# Fitting a helical minibinder to an ArdC family protein

A tryptophan, with its broad aromatic face and hydrogen-bonding NH, marks one end of this site on an ArdC family protein from Micrococcales. The surface runs from there across helices to a group of strands, and the binder meets it with two helices and a tail, 64 residues in all.

Target: MATREEARQQREAKLDELHEKLTGAVERLVTGEDWADAMRFAARFRSRSFNNVCLIWEQHQAAFEAGGVPEPFPTLVAGYKQWQQLGRQVEKGQAGYQILAPVTGRFASTNPADPDSWRRLNRGEKPKPGEVVRSRMVGVRPGYVWDASQT

Starting binder: MTYDEHEKEYEETLKILEEKLKEFEKNEKKITKKELEKLKKAYLKQAKAFKSFIKFLEEQGFPD

Here is the predicted structure of the unmutated complex.
Amino acid sequence: MATREEARQQREAKLDELHEKLTGAVERLVTGEDWADAMRFAARFRSRSFNNVCLIWEQHQAAFEAGGVPEPFPTLVAGYKQWQQLGRQVEKGQAGYQILAPVTGRFASTNPADPDSWRRLNRGEKPKPGEVVRSRMVGVRPGYVWDASQT
Amino acid sequence: MTYDEHEKEYEETLKILEEKLKEFEKNEKKITKKELEKLKKAYLKQAKAFKSFIKFLEEQGFPD
């Protein structure tokens, strides 16, 4: 009970921190000298991960200023297991960049045109015959990515 | 706003931003100062829509 409550409070506090960092990161990026370079980096993502570009950009800049990475701009970021699948290992001592990772849920409906017809499927639940299934974003959670230069 | 309205705004602002990023990448050296300001505004709109959508989802008790 107490451990479960503590974990929930820590997650909520981390999410609040990341929301605040995102707001500041957006403002600093659009007013900074490097925003064109950041947009060039952002163009490579072409996905819903785009919201994390500002968070990644600022954390990589900080890592560069601290001497932790050799170049001031990130090039390709991925999760820990994704790097392993690419045959690379995150280097010892390299802290991941914190991001807002999407959480999705599965929804089913026999009448997709009616927004009130969708029901959320439980984990492992199969849709009924005639139901169309959609995955939709239901929230975010803290996540971590590493730049190629950290591998 | 409803879930569908939040999702639509988020998706539409993201689509517009992606289109402007492609144009920026394609024409970087030819792009005007006016077009750069449009890209910046599209980015800010998308960021606002994302923040609003996430706040809504948290208030609704998603995810769990």

All structures and outcomes here are predictions, with no affinity measurements behind them. Each mutant is compared with the parent, the best design so far, and edits always refer to the binder.

## L36K, K51R, E58N and P63M

On the second helix, L36 rests on target W35, K51 hydrogen-bonds to target T23, and E58 grazes the surface. In the tail, P63 contacts target V103 and V138.

The mutant is superior by the score and becomes the parent. The pose shifts: K36 keeps its contact, R51 pairs with target D16, N58 hydrogen-bonds to target R11 and the R8 backbone, and M63 extends to target R11 and G139. Better polar pairing and packing may both contribute, but no edit is isolated.

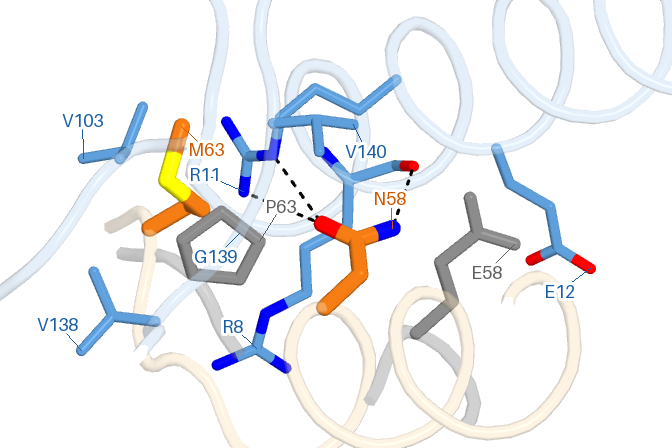
P63M and E58N near target R8, R11, V103 and V138, with old side chains gray, new ones orange and target residues blue. Only one of the repeated predictions is pictured each time, with dashes for its possible hydrogen bonds; some don't hold up in repeat predictions, and the text doesn't count them.

## F62Y and D64L

F62 lies against target F107 and V138, its backbone hydrogen-bonded to target R120. The terminal D64 forms salt bridges with target R8 and R11.

These edits are predicted to be deleterious. Y62 retains only target V138, and L64 hardly reaches the arginines. Lost aromatic packing or lost charge pairing could be responsible.

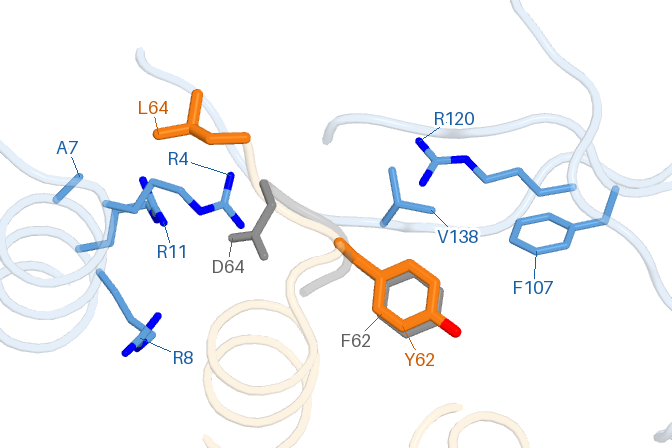
F62Y and D64L beside target R8, R11, F107 and V138.

## F24I and K40L

F24, on the first helix, touches target W35, A36 and M39. K40 pairs with target E27 and leans on target V30.

The pair is predicted to be neutral, so the parent stays. I24 keeps target W35 and L40 rests against target E27; the thinner contacts do not explain the unchanged result.

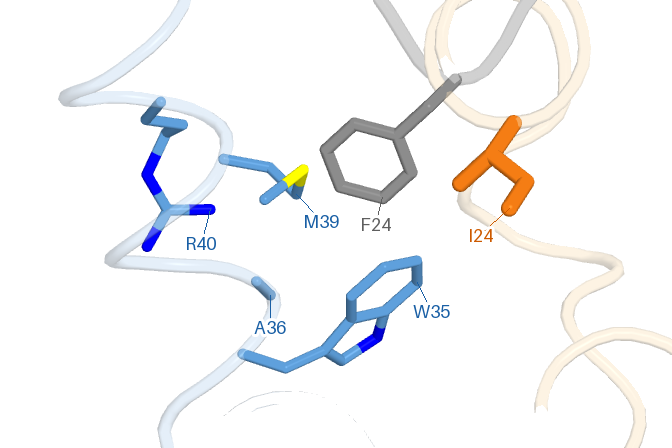
F24I near target W35, A36 and M39.

## E25M

E25 touches target A43 and forms a salt bridge with target R46.

Affinity is expected to stay about the same, and the edit is not kept. M25 lies against target R40 and A43, perhaps replacing the ion pair with packing of similar value.

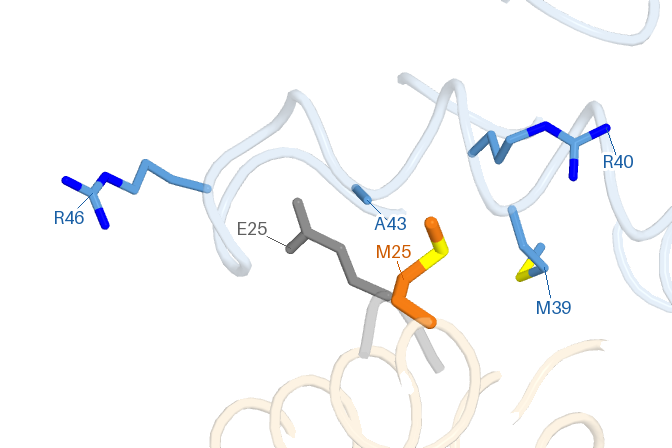
E25M among target R40, A43 and R46.

## F53L and E59R

F53 contacts target M137, while E59 sits near the like charge of target E12.

This mutant is expected to enhance affinity, and both edits carry forward. L53 preserves the methionine contact, and R59 pairs with target E12. Turning repulsion into attraction is the likeliest reason, though the edits are not tested apart.

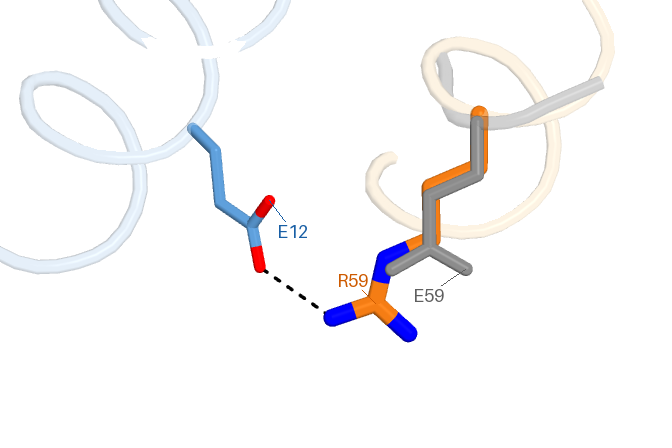
E59R opposite target E12.

## L17T and L39F

L17 touches target F50 from the first helix, and L39 touches target M39 from the second.

The combination is predicted to be beneficial and becomes the parent. T17 makes no lasting contact, but F39 spans target W35 and F50. A ring plausibly fills this aromatic pocket better than leucine does.

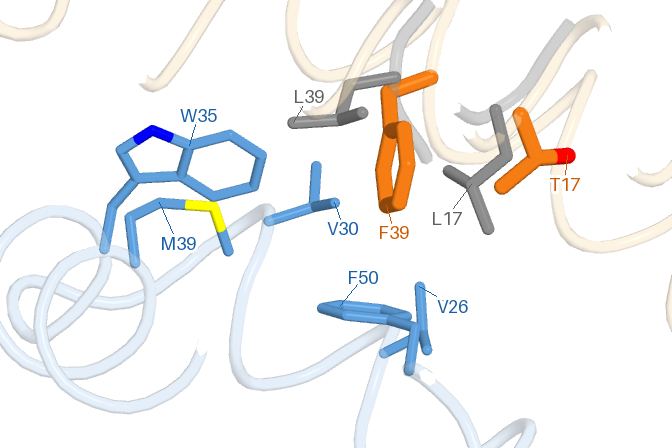
L39F and L17T near target W35, M39 and F50.

## N58Q

N58 nestles against target R8 and R11, hydrogen-bonding to both.

Glutamine is inferior by the score. Q58 loses those bonds and only brushes target E12 and L15. One extra methylene apparently carries the amide out of register.

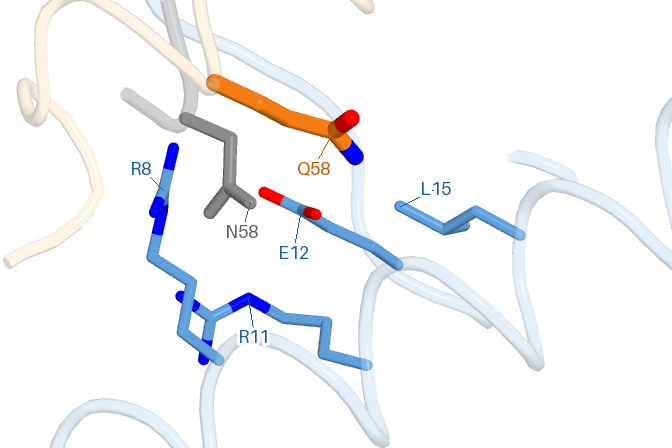
N58Q among target R8, R11, E12 and L15.

## L21A, E25D, I54D and G61A

L21 contacts target M39 and F50, E25 pairs with target R46, and I54 covers target L15, G139 and V140. G61 skims target R8.

Together the edits are expected to reduce affinity. A21 loses target M39, D25 loses the salt bridge, and A61 has no stable partner. D54 hydrogen-bonds to target H19, but a carboxylate on this nonpolar patch probably carries a desolvation cost.

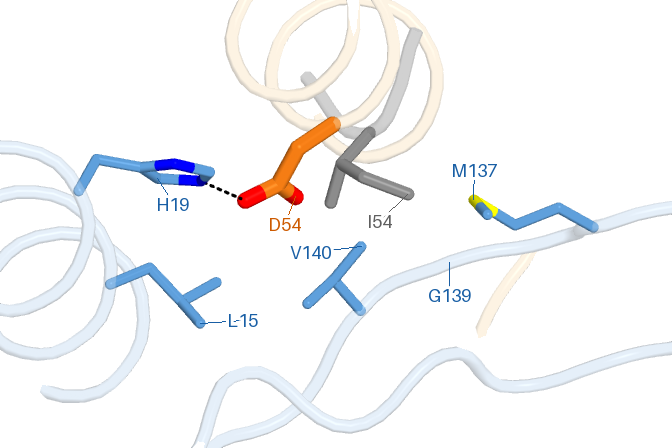
I54D near target L15, H19 and V140.

## E25L

E25 still rests on target A43 and pairs with target R46.

Leucine is predicted to be neutral and is not retained. It contacts target M39 and A43, suggesting again that nonpolar packing can substitute for this salt bridge.

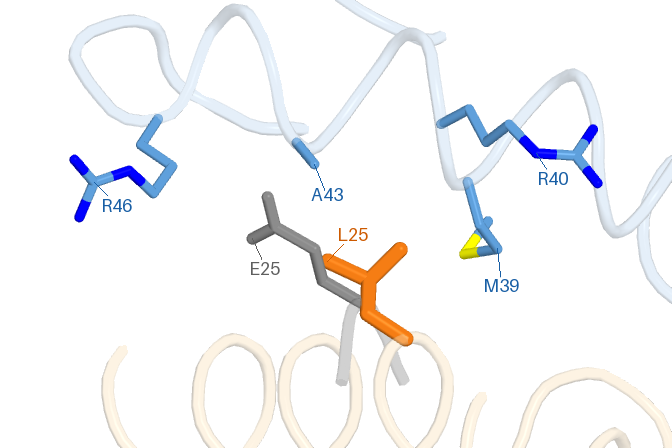
E25L beside target M39, A43 and R46.

## E7Q, E25D, E28P and A47S

Binder E7, E25 and E28 pair with target R136, R46 and R40, respectively. A47 lightly touches target H19.

The mutant is far inferior by the score. S47 gains a hydrogen bond to target H19, but all those ion pairs disappear. Their combined loss may be the cause, and proline could also distort the loop between the helices.

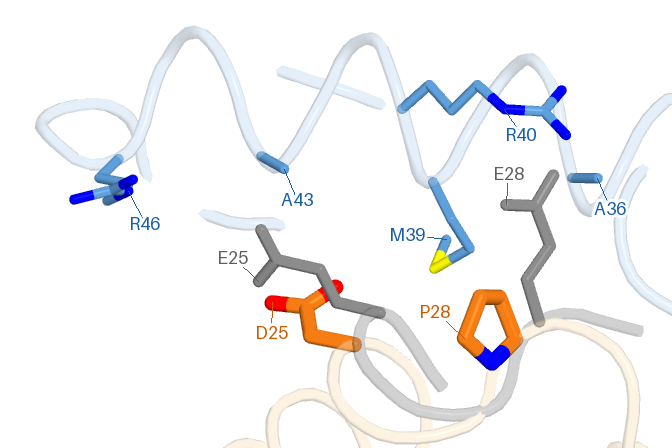
E25D and E28P near target R40, A43 and R46.

## K36E and K40W

K36 lies on target V30 and W35. K40 runs across target V26 and V30 and pairs with target E27.

A large reduction in affinity is expected. E36 scarcely reaches target V30, while W40 contacts target V26 and E27 without a salt bridge. The lysines' long aliphatic stems may suit this surface, and the edits also make the binder more negative near a target glutamate.

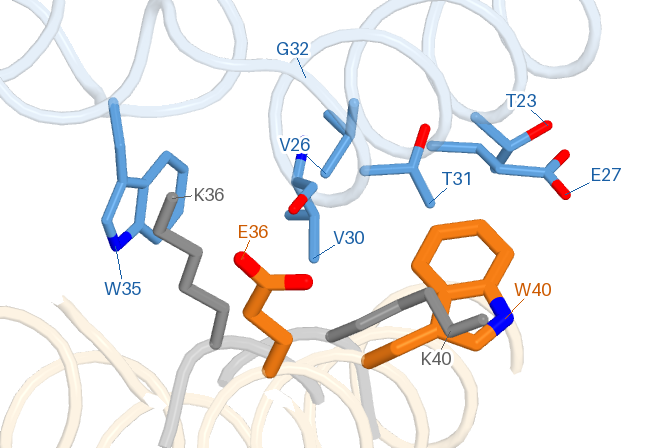
K40W and K36E beside target V26, E27, V30 and W35.

## D4Y, K36I, K48S and L53V

D4 pairs with target R136, and K36 contacts target V30 and W35. K48 and L53 only graze target H19 and M137, respectively.

This set is predicted to be strongly deleterious. Y4 trades the salt bridge for contact with target P115, while I36, S48 and V53 keep their partners. The lost ion pair and the poorer helix propensity of β-branched residues are possible causes, but the contacts hardly explain so large a drop.

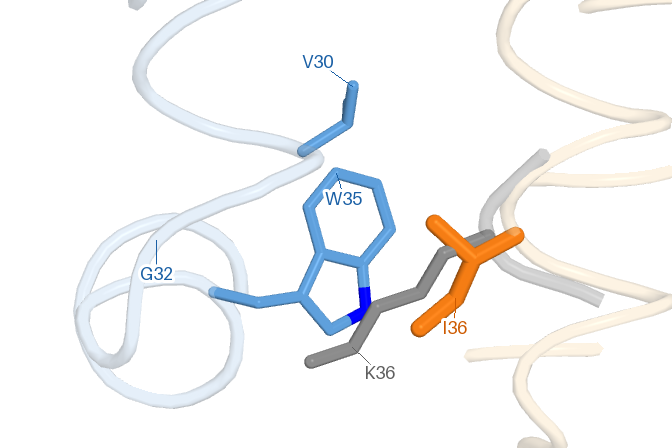
K36I against target V30 and W35.

## Y43N and L44K

Y43 contacts target V26 and F50 and hydrogen-bonds to target N51. L44 rests on target T23.

By the score, the mutant falls far below the parent. N43 retains only target V26, and K44 just brushes target E27. Removing a ring and a leucine probably leaves the middle of the interface underpacked.

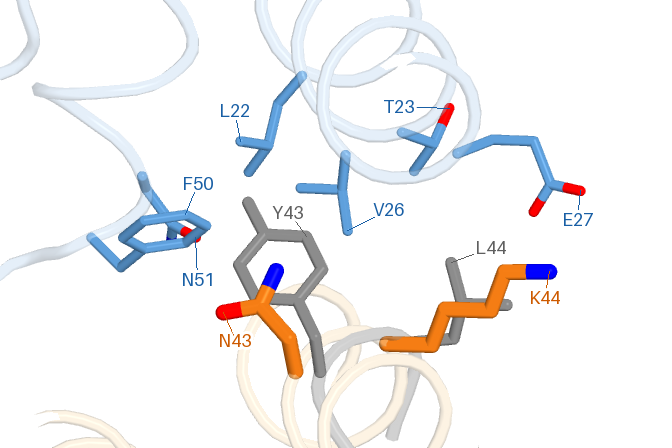
Y43N and L44K near target T23, V26, F50 and N51.

## E25L and K40L

E25 pairs with target R46, and K40 pairs with target E27 while covering target V26 and V30.

The edits are expected to reduce affinity. L25 packs as it does alone, whereas L40 loses the salt bridge and the valines. Since E25L alone is neutral, K40L is the likelier cause, although an earlier parent tolerates it alongside F24I.

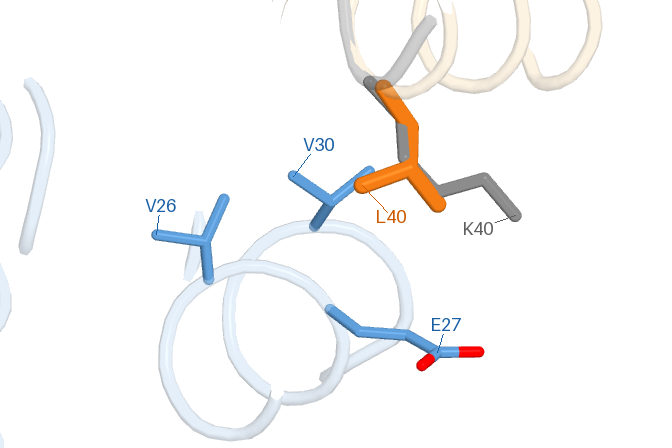
K40L beside target V26, E27 and V30.

## E25M and M63L

E25 contacts target A43 and R46, and M63 reaches target R11, V103 and G139.

This pair is predicted to be deleterious. M25 touches target A42 and A43, and L63 loses target G139. Given the earlier neutrality of E25M, the shorter, branched leucine may be the poorer fit.

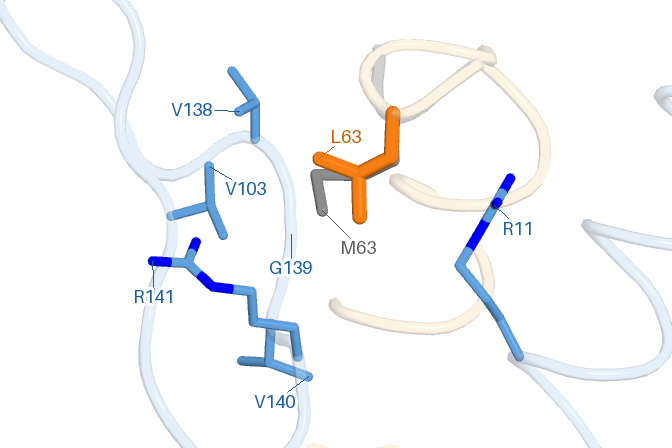
M63L near target R11, V103 and G139.

## F39Y

F39 sits between target W35 and F50.

The tyrosine mutant is inferior by the score. Y39 exchanges target F50 for target M39, and binder Y43 loses its hydrogen bond to target N51. The added hydroxyl seems to disturb the surrounding packing.

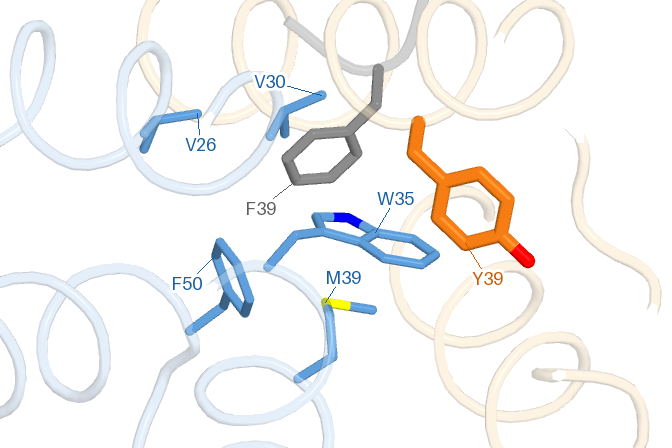
F39Y among target W35, M39 and F50.

## I31S

I31, in the loop between the helices, makes only glancing contact with target W35.

Serine is expected to enhance affinity and is kept. S31 both packs against and hydrogen-bonds to target W35. A small polar side chain probably approaches the tryptophan more closely, outweighing the lost salt bridge between binder E28 and target R40.

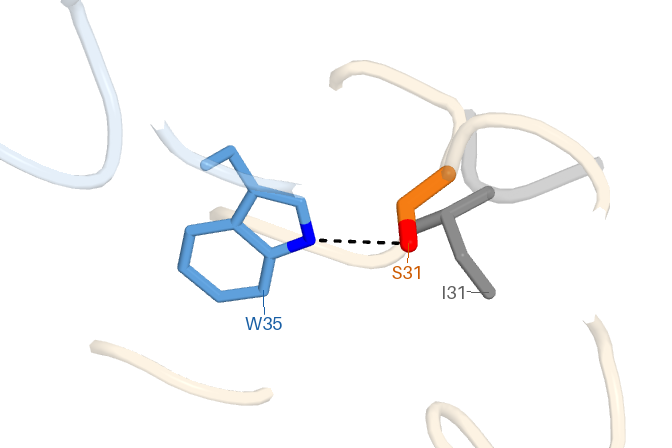
I31S next to target W35.

## What the target asks of a binder

The I31S mutant is the best design overall, far superior to the start by the score and with a confidently predicted interface. It carries L17T, I31S, L36K, L39F, K51R, F53L, E58N, E59R and P63M.

Final binder: MTYDEHEKEYEETLKITEEKLKEFEKNEKKSTKKEKEKFKKAYLKQAKAFRSLIKFLNRQGFMD

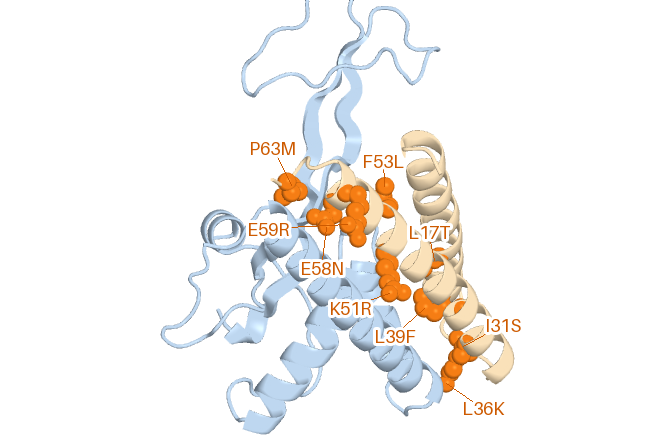
The final complex, with the target pale blue, the binder pale orange and side chains that differ from the start as orange spheres.

The predictions favor a nonpolar core with precisely placed polar groups around it. Single edits give the clearest evidence: serine at binder position 31 beside target W35, phenylalanine over tyrosine at 39, and asparagine over glutamine at 58 beside target R8 and R11.

Grouped edits suggest keeping binder Y43 and L44 in the center, L21 and I54 on nonpolar patches, and F62 and M63 against the strands. They also favor lysines at 36 and 40, arginines at 51 and 59 facing target D16 and E12, and acids at 4, 7 and 64 facing target arginines. Position 25 accepts glutamate, methionine or leucine.

The models argue against shrinking core side chains, placing charge on nonpolar patches and removing several salt bridges at once. Even one added hydroxyl or methylene can lower predicted affinity where the fit is close.